Designing a nanobody against the sulfurtransferase TusA

The target is TusA from Rhodobacterales: MDSVETIDATGLLCPLPVLKLRKRLKSLAPGDCIEMLADDPAAIVDVPHFCTEAGHELLAATEKSGVQVYIVRKAVADIPTP

The starting nanobody, numbered sequentially along its chain: QVKLQESGGGLVQPGGSLRLSCASSVPLDIFNENGWYRQAPGKQRELVAGISDTGGTTYADSVKGRFTISRDDAKNTVFLQMNSLTTEDTAVYYCNALFSDERVRYDYWGQGTQVTVSS

Predicted starting complex, target first:
């Protein structure tokens, strides 16, 4: 449908939010987007770092009522894994 | 923090059955695979059974047909049904949860539960 898929990583601590994000992004097509909710303070640093490392685009990183909201677009990367 | 807690071990006679449970402090769908390993005195830890997040299962040859791995995502629990036990099955059984992809690998382990098969 038209809505972005949401994964809920609230209540999870480093490294689990990023691991959950990694797993779901693996099954998405290049250019697809996903929303992740988290509340671990470490995710504020970890999620942008992961996106940079993996080549994904961090489209949004906001906070609502103590819950962090990340929008990530899966890389349209042309670099194959070895 | 990931915590895995095994239960259900104990002393059983040859030919008997036990059901091991592994409760996870986090949802199982975070992991790609869950498994049971065992370690007998003086031996290396060996895989007994594995179950993937898609339901695929793997068994060691020595336990095929006797042991069954299953998972209940609603309870965050992985089970190992062990039937037709022999003394060769005596070991500490460890629950394992694995996240792995091309870049990273995280293994999580329980503390183990003793299974003793003896007359």
């Amino acid at each position: 449908m038209d809505s972005v898929e949401t994964i809920d990583a609230t209540g999870l601590l480093c490294p689990l939010p990023v691991l959950k994000l990694r797993k779901r992004l693996k099954s998405l097509a290049p250019g697809d987007c996903i929303e992740m909710l988290a509340d671990d303070p470490a995710a504020i640093v970890d999620v942008p770092h992961f996106c940079t490392e993996a080549g994904h685009e961090l489209l949004a990183a906001t906070e609502k009522s103590g819950v962090q909201v990340y929008i990530v677009r899966k890389a349209v990367a042309d670099i194959p894994t070895p | 923090q990931v915590k895995l807690q095994e239960s259900g071990g104990g002393l059983v006679q040859p030919g008997g059955s036990l059901r091991l449970s592994c409760a996870s402090s986090v949802p199982l769908d975070i992991f790609n695979e869950n498994g049971w390993y065992r370690q007998a005195p003086g031996k290396q830890r060996e895989l007994v059974a594995g179950i993937s997040d898609t339901g695929g299962t793997t068994y060691a040859d020595s336990v095929k047909g006797r042991f069954t791995i299953s998972r209940d995502d609603a309870k965050n629990t992985v089970f190992l049904q062990m039937n037709s036990l022999t003394t060769e099955d005596t070991a500490v059984y460890y629950c394992n949860a694995l996240f792995s992809d091309e870049r990273v690998r995280y293994d999580y382990w329980g503390q183990g539960t003793q299974v003793t098969v003896s007359s």

All structures and binding outcomes here are computed predictions rather than measurements.

What happens when I30F/D101Q enlarges a hydrophobic side chain in the binder's CDR1 and removes a charge from CDR3?

Prediction: The candidate scores below the starting design. Originally, Ile30 rests against target Leu12 and Asp101 forms a salt bridge with target Arg22. Neutral glutamine cannot keep that charge pairing, which may contribute, but the new complex is too uncertain to assign blame.

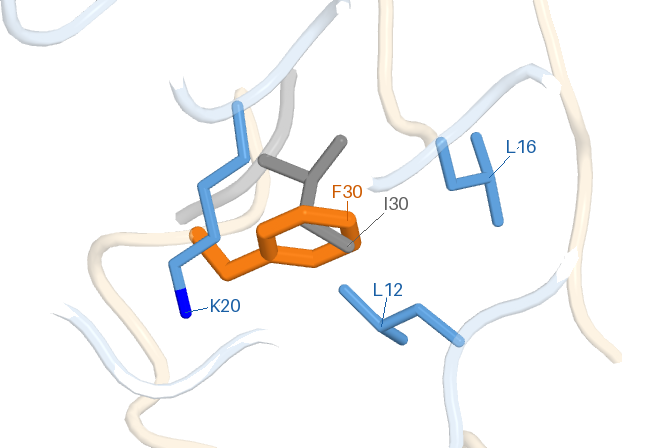
I30F beside target Leu12, Leu16 and Lys20, with the old side chain gray, the new one orange and target residues blue. These views use one predicted model apiece and draw its polar contacts as dashes; the text follows the consensus of the predictions, so the two can differ.

How does the starting design respond to F31L/Y108F, which removes a ring in CDR1 and a hydroxyl in CDR3?

Prediction: The modelled interface deteriorates. Before the change, Phe31 makes a backbone hydrogen bond with target Lys23, and Tyr108 only grazes target Pro15, Leu16 and Leu19. The candidate has no reliable placement, and those old contacts do not readily explain why.

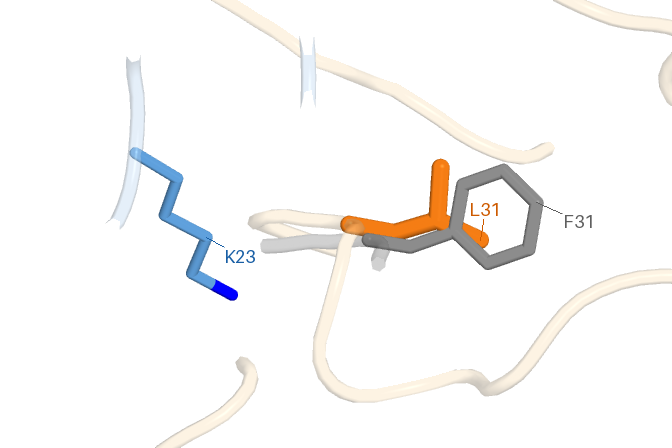
F31L shown with target Lys23.

What about F99V/E102W, shrinking one CDR3 side chain and enlarging another?

Prediction: This pair underperforms the start in silico. Phe99 lies against Leu19, Arg22 and Lys23 on a target helix, while Glu102 pairs with target Lys26. The new contacts are uncertain, but valine offers less surface to cover the helix and tryptophan cannot form the salt bridge.

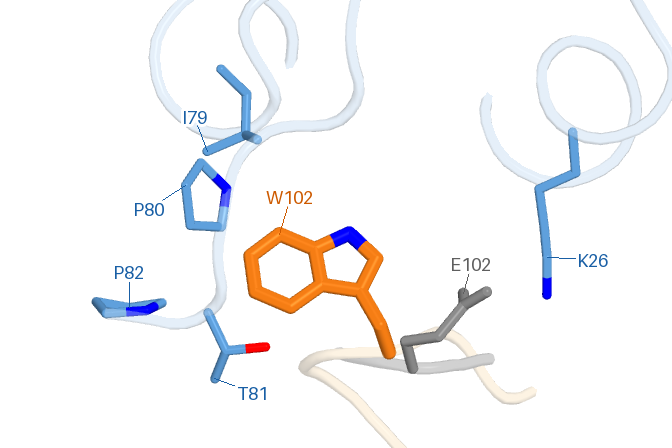
E102W with target Lys26 and Ile79 through Pro82.

Suppose N32Q/V104R lengthens an amide in CDR1 and adds a positive charge to CDR3. What follows?

Prediction: The candidate scores below the start, which remains the current lead. There, Asn32 just brushes target Lys23 and Val104 sits against target Arg22. No dependable complex emerges for the candidate, though placing one arginine beside another plausibly causes repulsion.

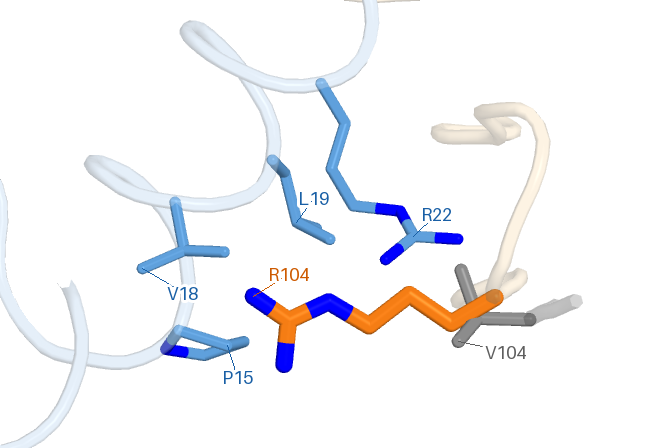
V104R overlaid on the earlier design's pose, with target Pro15, Val18, Leu19 and Arg22.

How does N32L/G56S fare, with a leucine in CDR1 and a serine in CDR2?

Prediction: The modelled interface improves, and this candidate becomes the current lead. Leu32 packs against target Lys23, which asparagine hardly reached. Lysine carries its charge at the end of a hydrocarbon stem, so it can accommodate a nonpolar neighbour. Binder position 56 makes no lasting contact before or after, although the substitutions are not tested separately. Elsewhere, binder Arg103 gains a hydrogen bond to the backbone of target Glu53, and binder Glu102 loses its salt bridge to target Lys26.

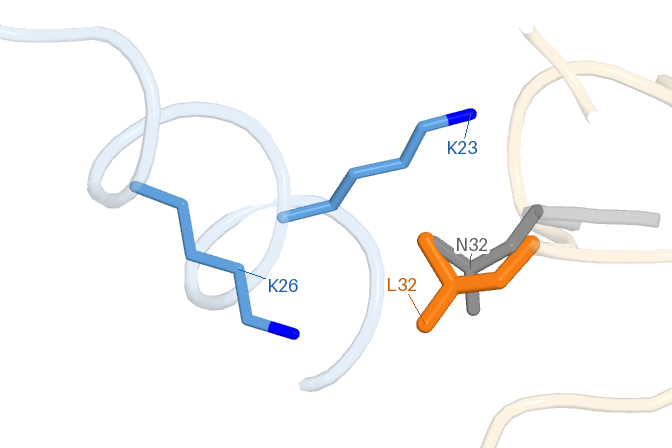
N32L beside target Lys23 and Lys26.

With that pair carried forward, what does F99H/D101E do in CDR3?

Prediction: It scores far below the current lead. In the lead, Phe99 covers target Leu19, Arg22 and Lys23, and Asp101 bridges to target Arg22 and Lys26. Histidine makes the ring more polar, while glutamate moves the charge farther out. Either could disturb the fit, but the candidate's position cannot be established.

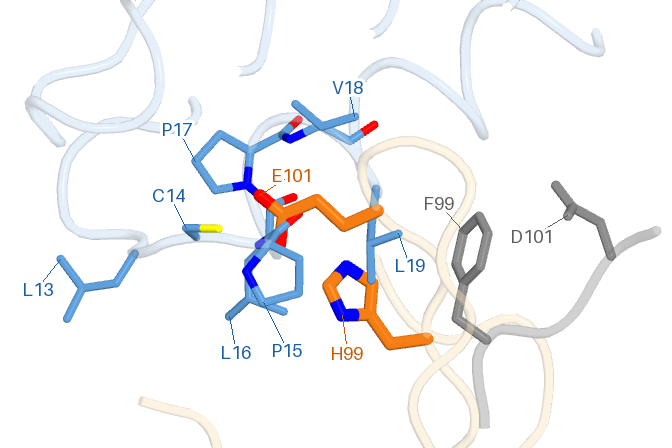
F99H/D101E superimposed on the earlier design's pose, with target Leu13 through Leu19.

What if F31L/L32F/Y106H swaps neighbouring CDR1 residues and puts histidine in CDR3?

Prediction: The modelled interface deteriorates sharply. The lead meets target Lys23 through a backbone hydrogen bond from Phe31 and packing from Leu32, while Tyr106 lies on target Pro15 and Leu19. Histidine may suit that nonpolar patch less well, but without a trustworthy structure its effect is hard to separate from the swap.

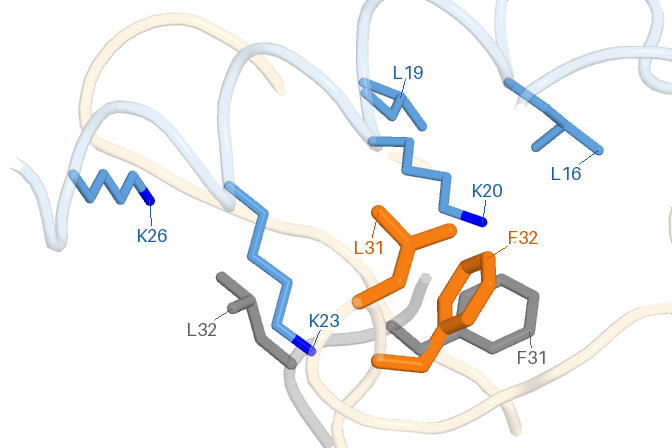
F31L/L32F laid onto the earlier design's pose, with target Leu16, Leu19, Lys20, Lys23 and Lys26.

How does I30M/R103K compare, keeping a hydrophobic residue in CDR1 and a positive one in CDR3?

Prediction: It underperforms the current lead by a wide margin in silico. In the lead, Ile30 contacts target Leu12 and Leu16, and Arg103 lies against target Glu53 and hydrogen bonds to its backbone. The new arrangement is unresolved. Methionine lacks isoleucine's branching and lysine lacks arginine's flat guanidinium group, so shape may matter even when the chemical class is preserved.

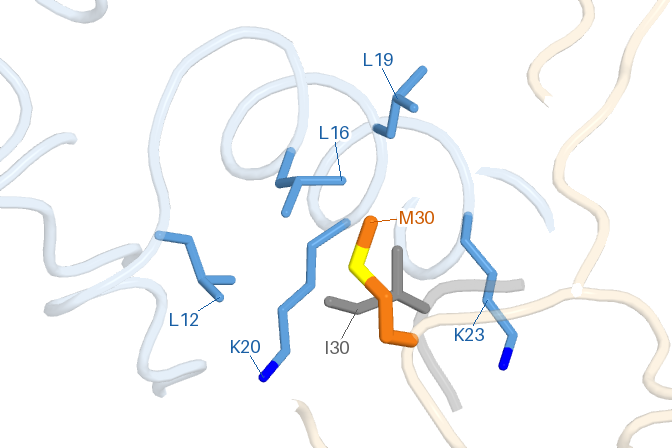
I30M among target Leu12, Leu16, Leu19, Lys20 and Lys23.

What comes of D29Y/D101E, replacing aspartates in CDR1 and CDR3?

Prediction: The candidate scores well below the current lead. Asp29 normally makes a backbone hydrogen bond with target Lys23, and Asp101 pairs with target Arg22 and Lys26. No clear binding geometry is predicted afterward. D101E has now appeared in two large setbacks, suggesting that the acid's length matters, though each time it has a companion.

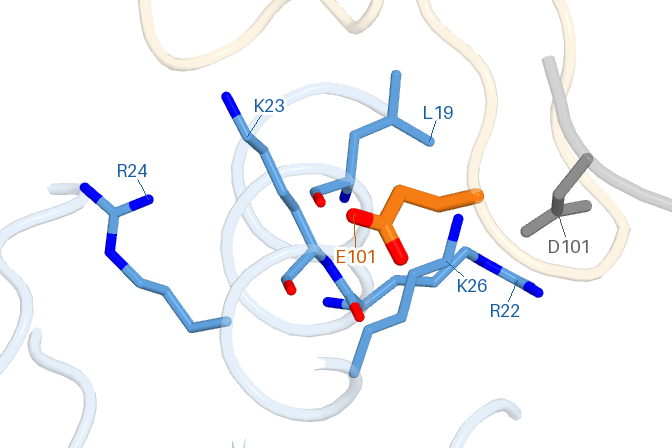
D101E overlaid on the earlier design's pose, with target Leu19, Arg22, Lys23, Arg24 and Lys26.

Where does T54G/L98G/V104I land, with new glycines in CDR2 and CDR3 and a slightly larger branched residue in CDR3?

Prediction: It outperforms the current lead in silico and takes its place. Ile104 rests on target Arg22 as valine did, and binder positions 54 and 98 have no persistent target contact in either form. Binder Phe99 now also reaches target Lys26. The glycines may let the loops settle differently, or isoleucine may fill space better, but no single substitution can be credited.

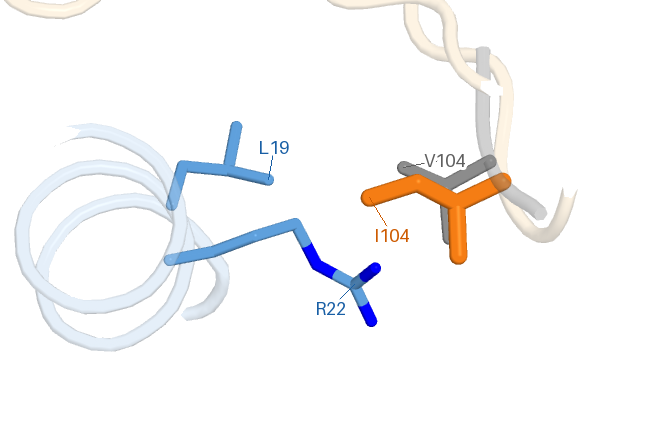
V104I next to target Leu19 and Arg22.

On this new background, what is the effect of I30W/L32Q in CDR1?

Prediction: The modelled interface deteriorates greatly. The lead sets Ile30 against target Leu12 and Leu32 against target Lys23, whereas the candidate cannot be placed with confidence. Tryptophan may be too bulky, and glutamine may be a poorer partner for the lysine's stem.

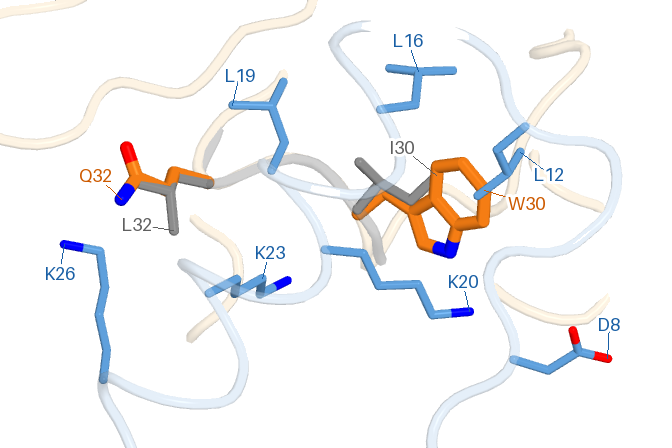
I30W/L32Q on the earlier design's pose, with target residues including Leu12, Leu16 and Lys23.

And L32N/R103P, which restores the original CDR1 asparagine and introduces proline into CDR3?

Prediction: This candidate scores far below the current lead. It gives up the leucine that contacts target Lys23 and the arginine that engages target Glu53 through packing, a salt bridge and a hydrogen bond to the backbone. Proline could also restrict the loop's shape, although there is no reliable model to show it.

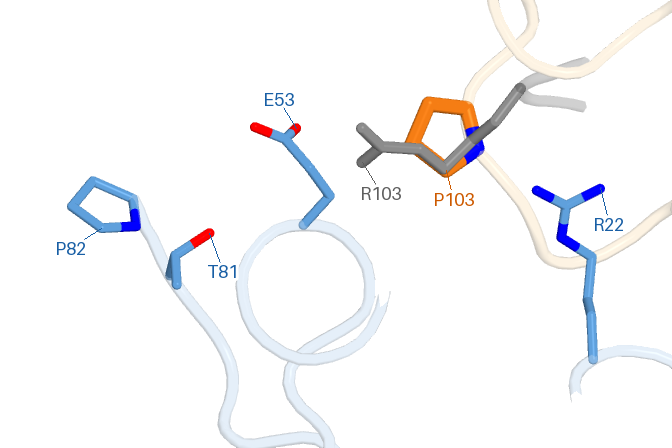
R103P with target Arg22, Glu53, Thr81 and Pro82.

What happens when R103V/Y106W gives CDR3 a short branched side chain and a larger ring system?

Prediction: The design underperforms heavily in silico. Valine cannot reproduce Arg103's salt bridge to target Glu53, and tryptophan may fit poorly where Tyr106 meets target Pro15 and Leu19. Both ideas are inferred from the lead, since the candidate's own contacts are uncertain.

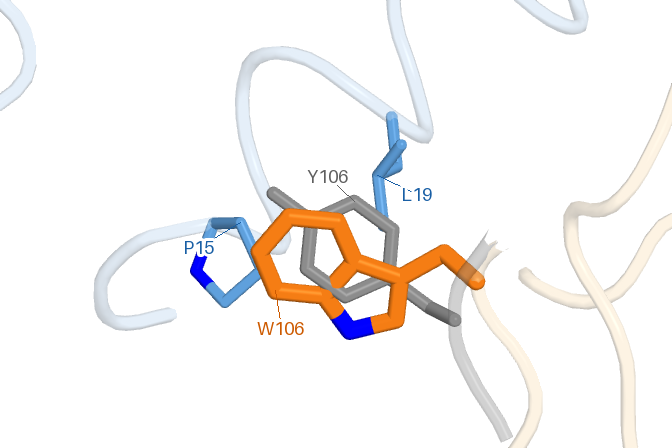
Y106W beside target Pro15 and Leu19.

How does redistributing the charges of CDR3 with D101N/R103Q/Y106E turn out?

Prediction: The result scores far below the current lead. Neutral amides replace the binder's salt bridge partners for target Arg22, Lys26 and Glu53, and an acid replaces the ring over target Pro15 and Leu19. Any of these could explain why no convincing complex is found.

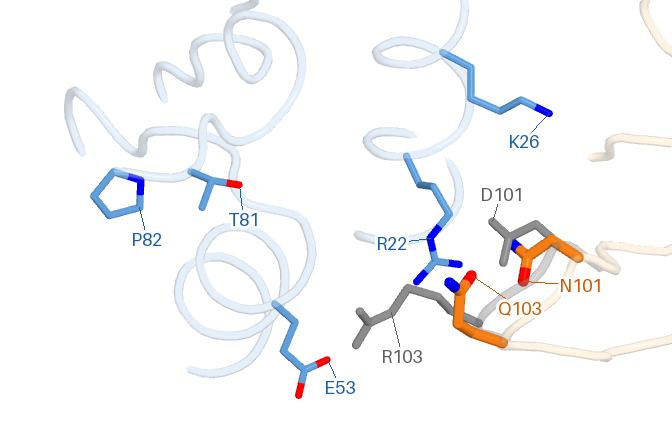
D101N/R103Q with target Arg22, Lys26, Glu53, Thr81 and Pro82.

What does F31I/F99L/Y106F do by exchanging aromatic residues in CDR1 and CDR3 for other hydrophobic ones?

Prediction: The modelled interface deteriorates severely. In the lead, Phe31 has its backbone hydrogen bond with target Lys23, Phe99 spans target Leu19, Arg22, Lys23 and Lys26, and Tyr106 covers target Pro15 and Leu19. The candidate's orientation is unclear, but the outcome suggests that hydrophobicity alone is insufficient at one or more of these positions.

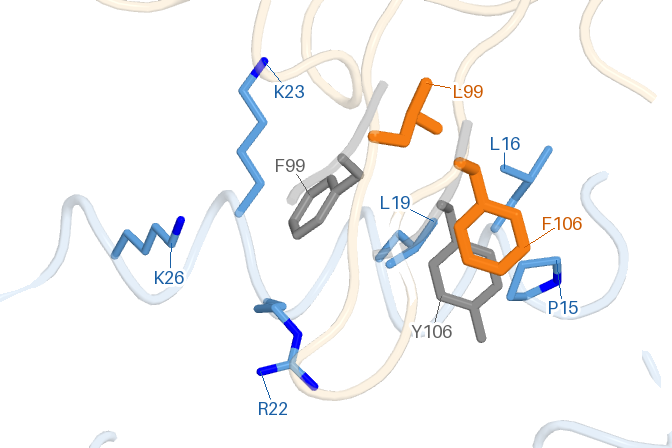
F99L/Y106F among target Pro15, Leu16, Leu19, Arg22, Lys23 and Lys26.

What follows when R103L/Y108L places two leucines in CDR3?

Prediction: The candidate scores above the current lead and replaces it. Leu103 gives up arginine's polar bonds to target Glu53 and instead nestles against target Arg22, Phe50, Glu53 and Ala54, where nonpolar packing may repay the loss. Tyr108 only skimmed target Pro15 and Leu16, and Leu108 makes no sustained contact. Binder Ile30 also gains contact with target Leu19 and Lys20, and binder Glu102 gains a salt bridge to target Arg22. The contacts point toward Leu103, but its contribution is not isolated.

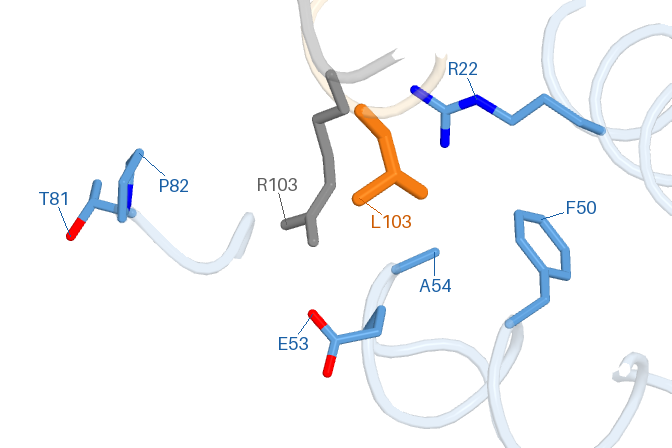
R103L with target residues including Arg22, Phe50, Glu53 and Ala54.

How does the design respond to L103T/I104V, which shortens adjacent CDR3 side chains and adds a hydroxyl?

Prediction: It underperforms the current lead in silico. Thr103 hydrogen bonds to target Arg22 and Glu53 but loses leucine's packing, including that on target Phe50 and Ala54. Val104 touches target Arg22, whereas Ile104 in this lead also reaches target Leu19. Binder Glu102 loses its salt bridge to target Arg22 as well. The new hydrogen bonds apparently do not make up for these losses.

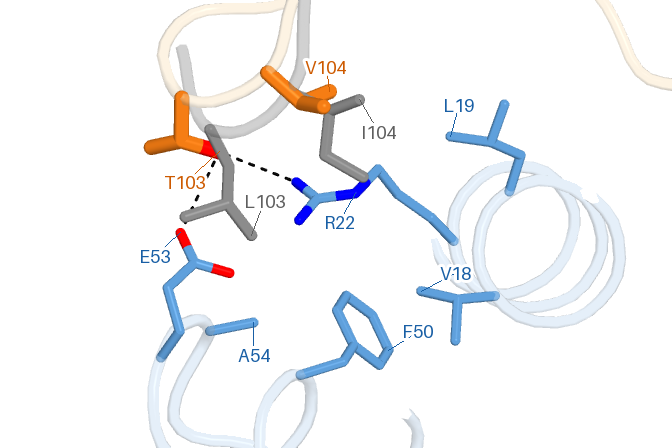
L103T/I104V beside target Val18, Leu19, Arg22, Phe50, Glu53 and Ala54.

The best design overall carries N32L/T54G/G56S/L98G/R103L/V104I/Y108L. It scores far above the starting nanobody in silico, and its interface is predicted with confidence.

Its sequence is: QVKLQESGGGLVQPGGSLRLSCASSVPLDIFLENGWYRQAPGKQRELVAGISDGGSTTYADSVKGRFTISRDDAKNTVFLQMNSLTTEDTAVYYCNAGFSDELIRYDLWGQGTQVTVSS

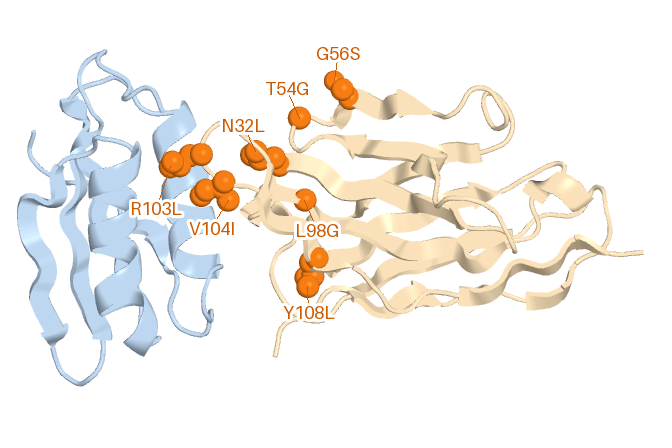
The whole final complex, with the target pale blue, the binder pale orange and side chains that differ from the start as orange spheres.

Against TusA, the predictions favor nonpolar side chains that cover both the target's leucines and the stems of its basic residues. In CDR1, that means Val26 and Phe31 on target Leu16, Ile30 on target Leu12, Leu19 and Lys20, and Leu32 on target Lys23 and Lys26. In CDR3, they favor the Phe99 ring across the helix from target Leu19 to Lys26, Ile104 on target Leu19 and Arg22, Tyr106 over target Pro15 and Leu19, and Leu103 reaching target Phe50 and Ala54.

Around this packing, the predictions favor acids that meet the target's positive charges: binder Asp53 with target Lys23, binder Asp101 with target Arg22 and Lys26, and binder Glu102 with target Arg22. Binder Asp29 and Phe31 add backbone hydrogen bonds with target Lys23.

What to avoid is less certain, because every candidate combines substitutions. The predictions lean against bulky rings at binder position 30, polar amides at 32, replacing Phe31, Phe99 or Tyr106, neutralizing or lengthening Asp101, short side chains at 103 and a positive charge at 104. They favor closely fitted hydrophobic shapes, bordered by acids within reach of the target's basic helix.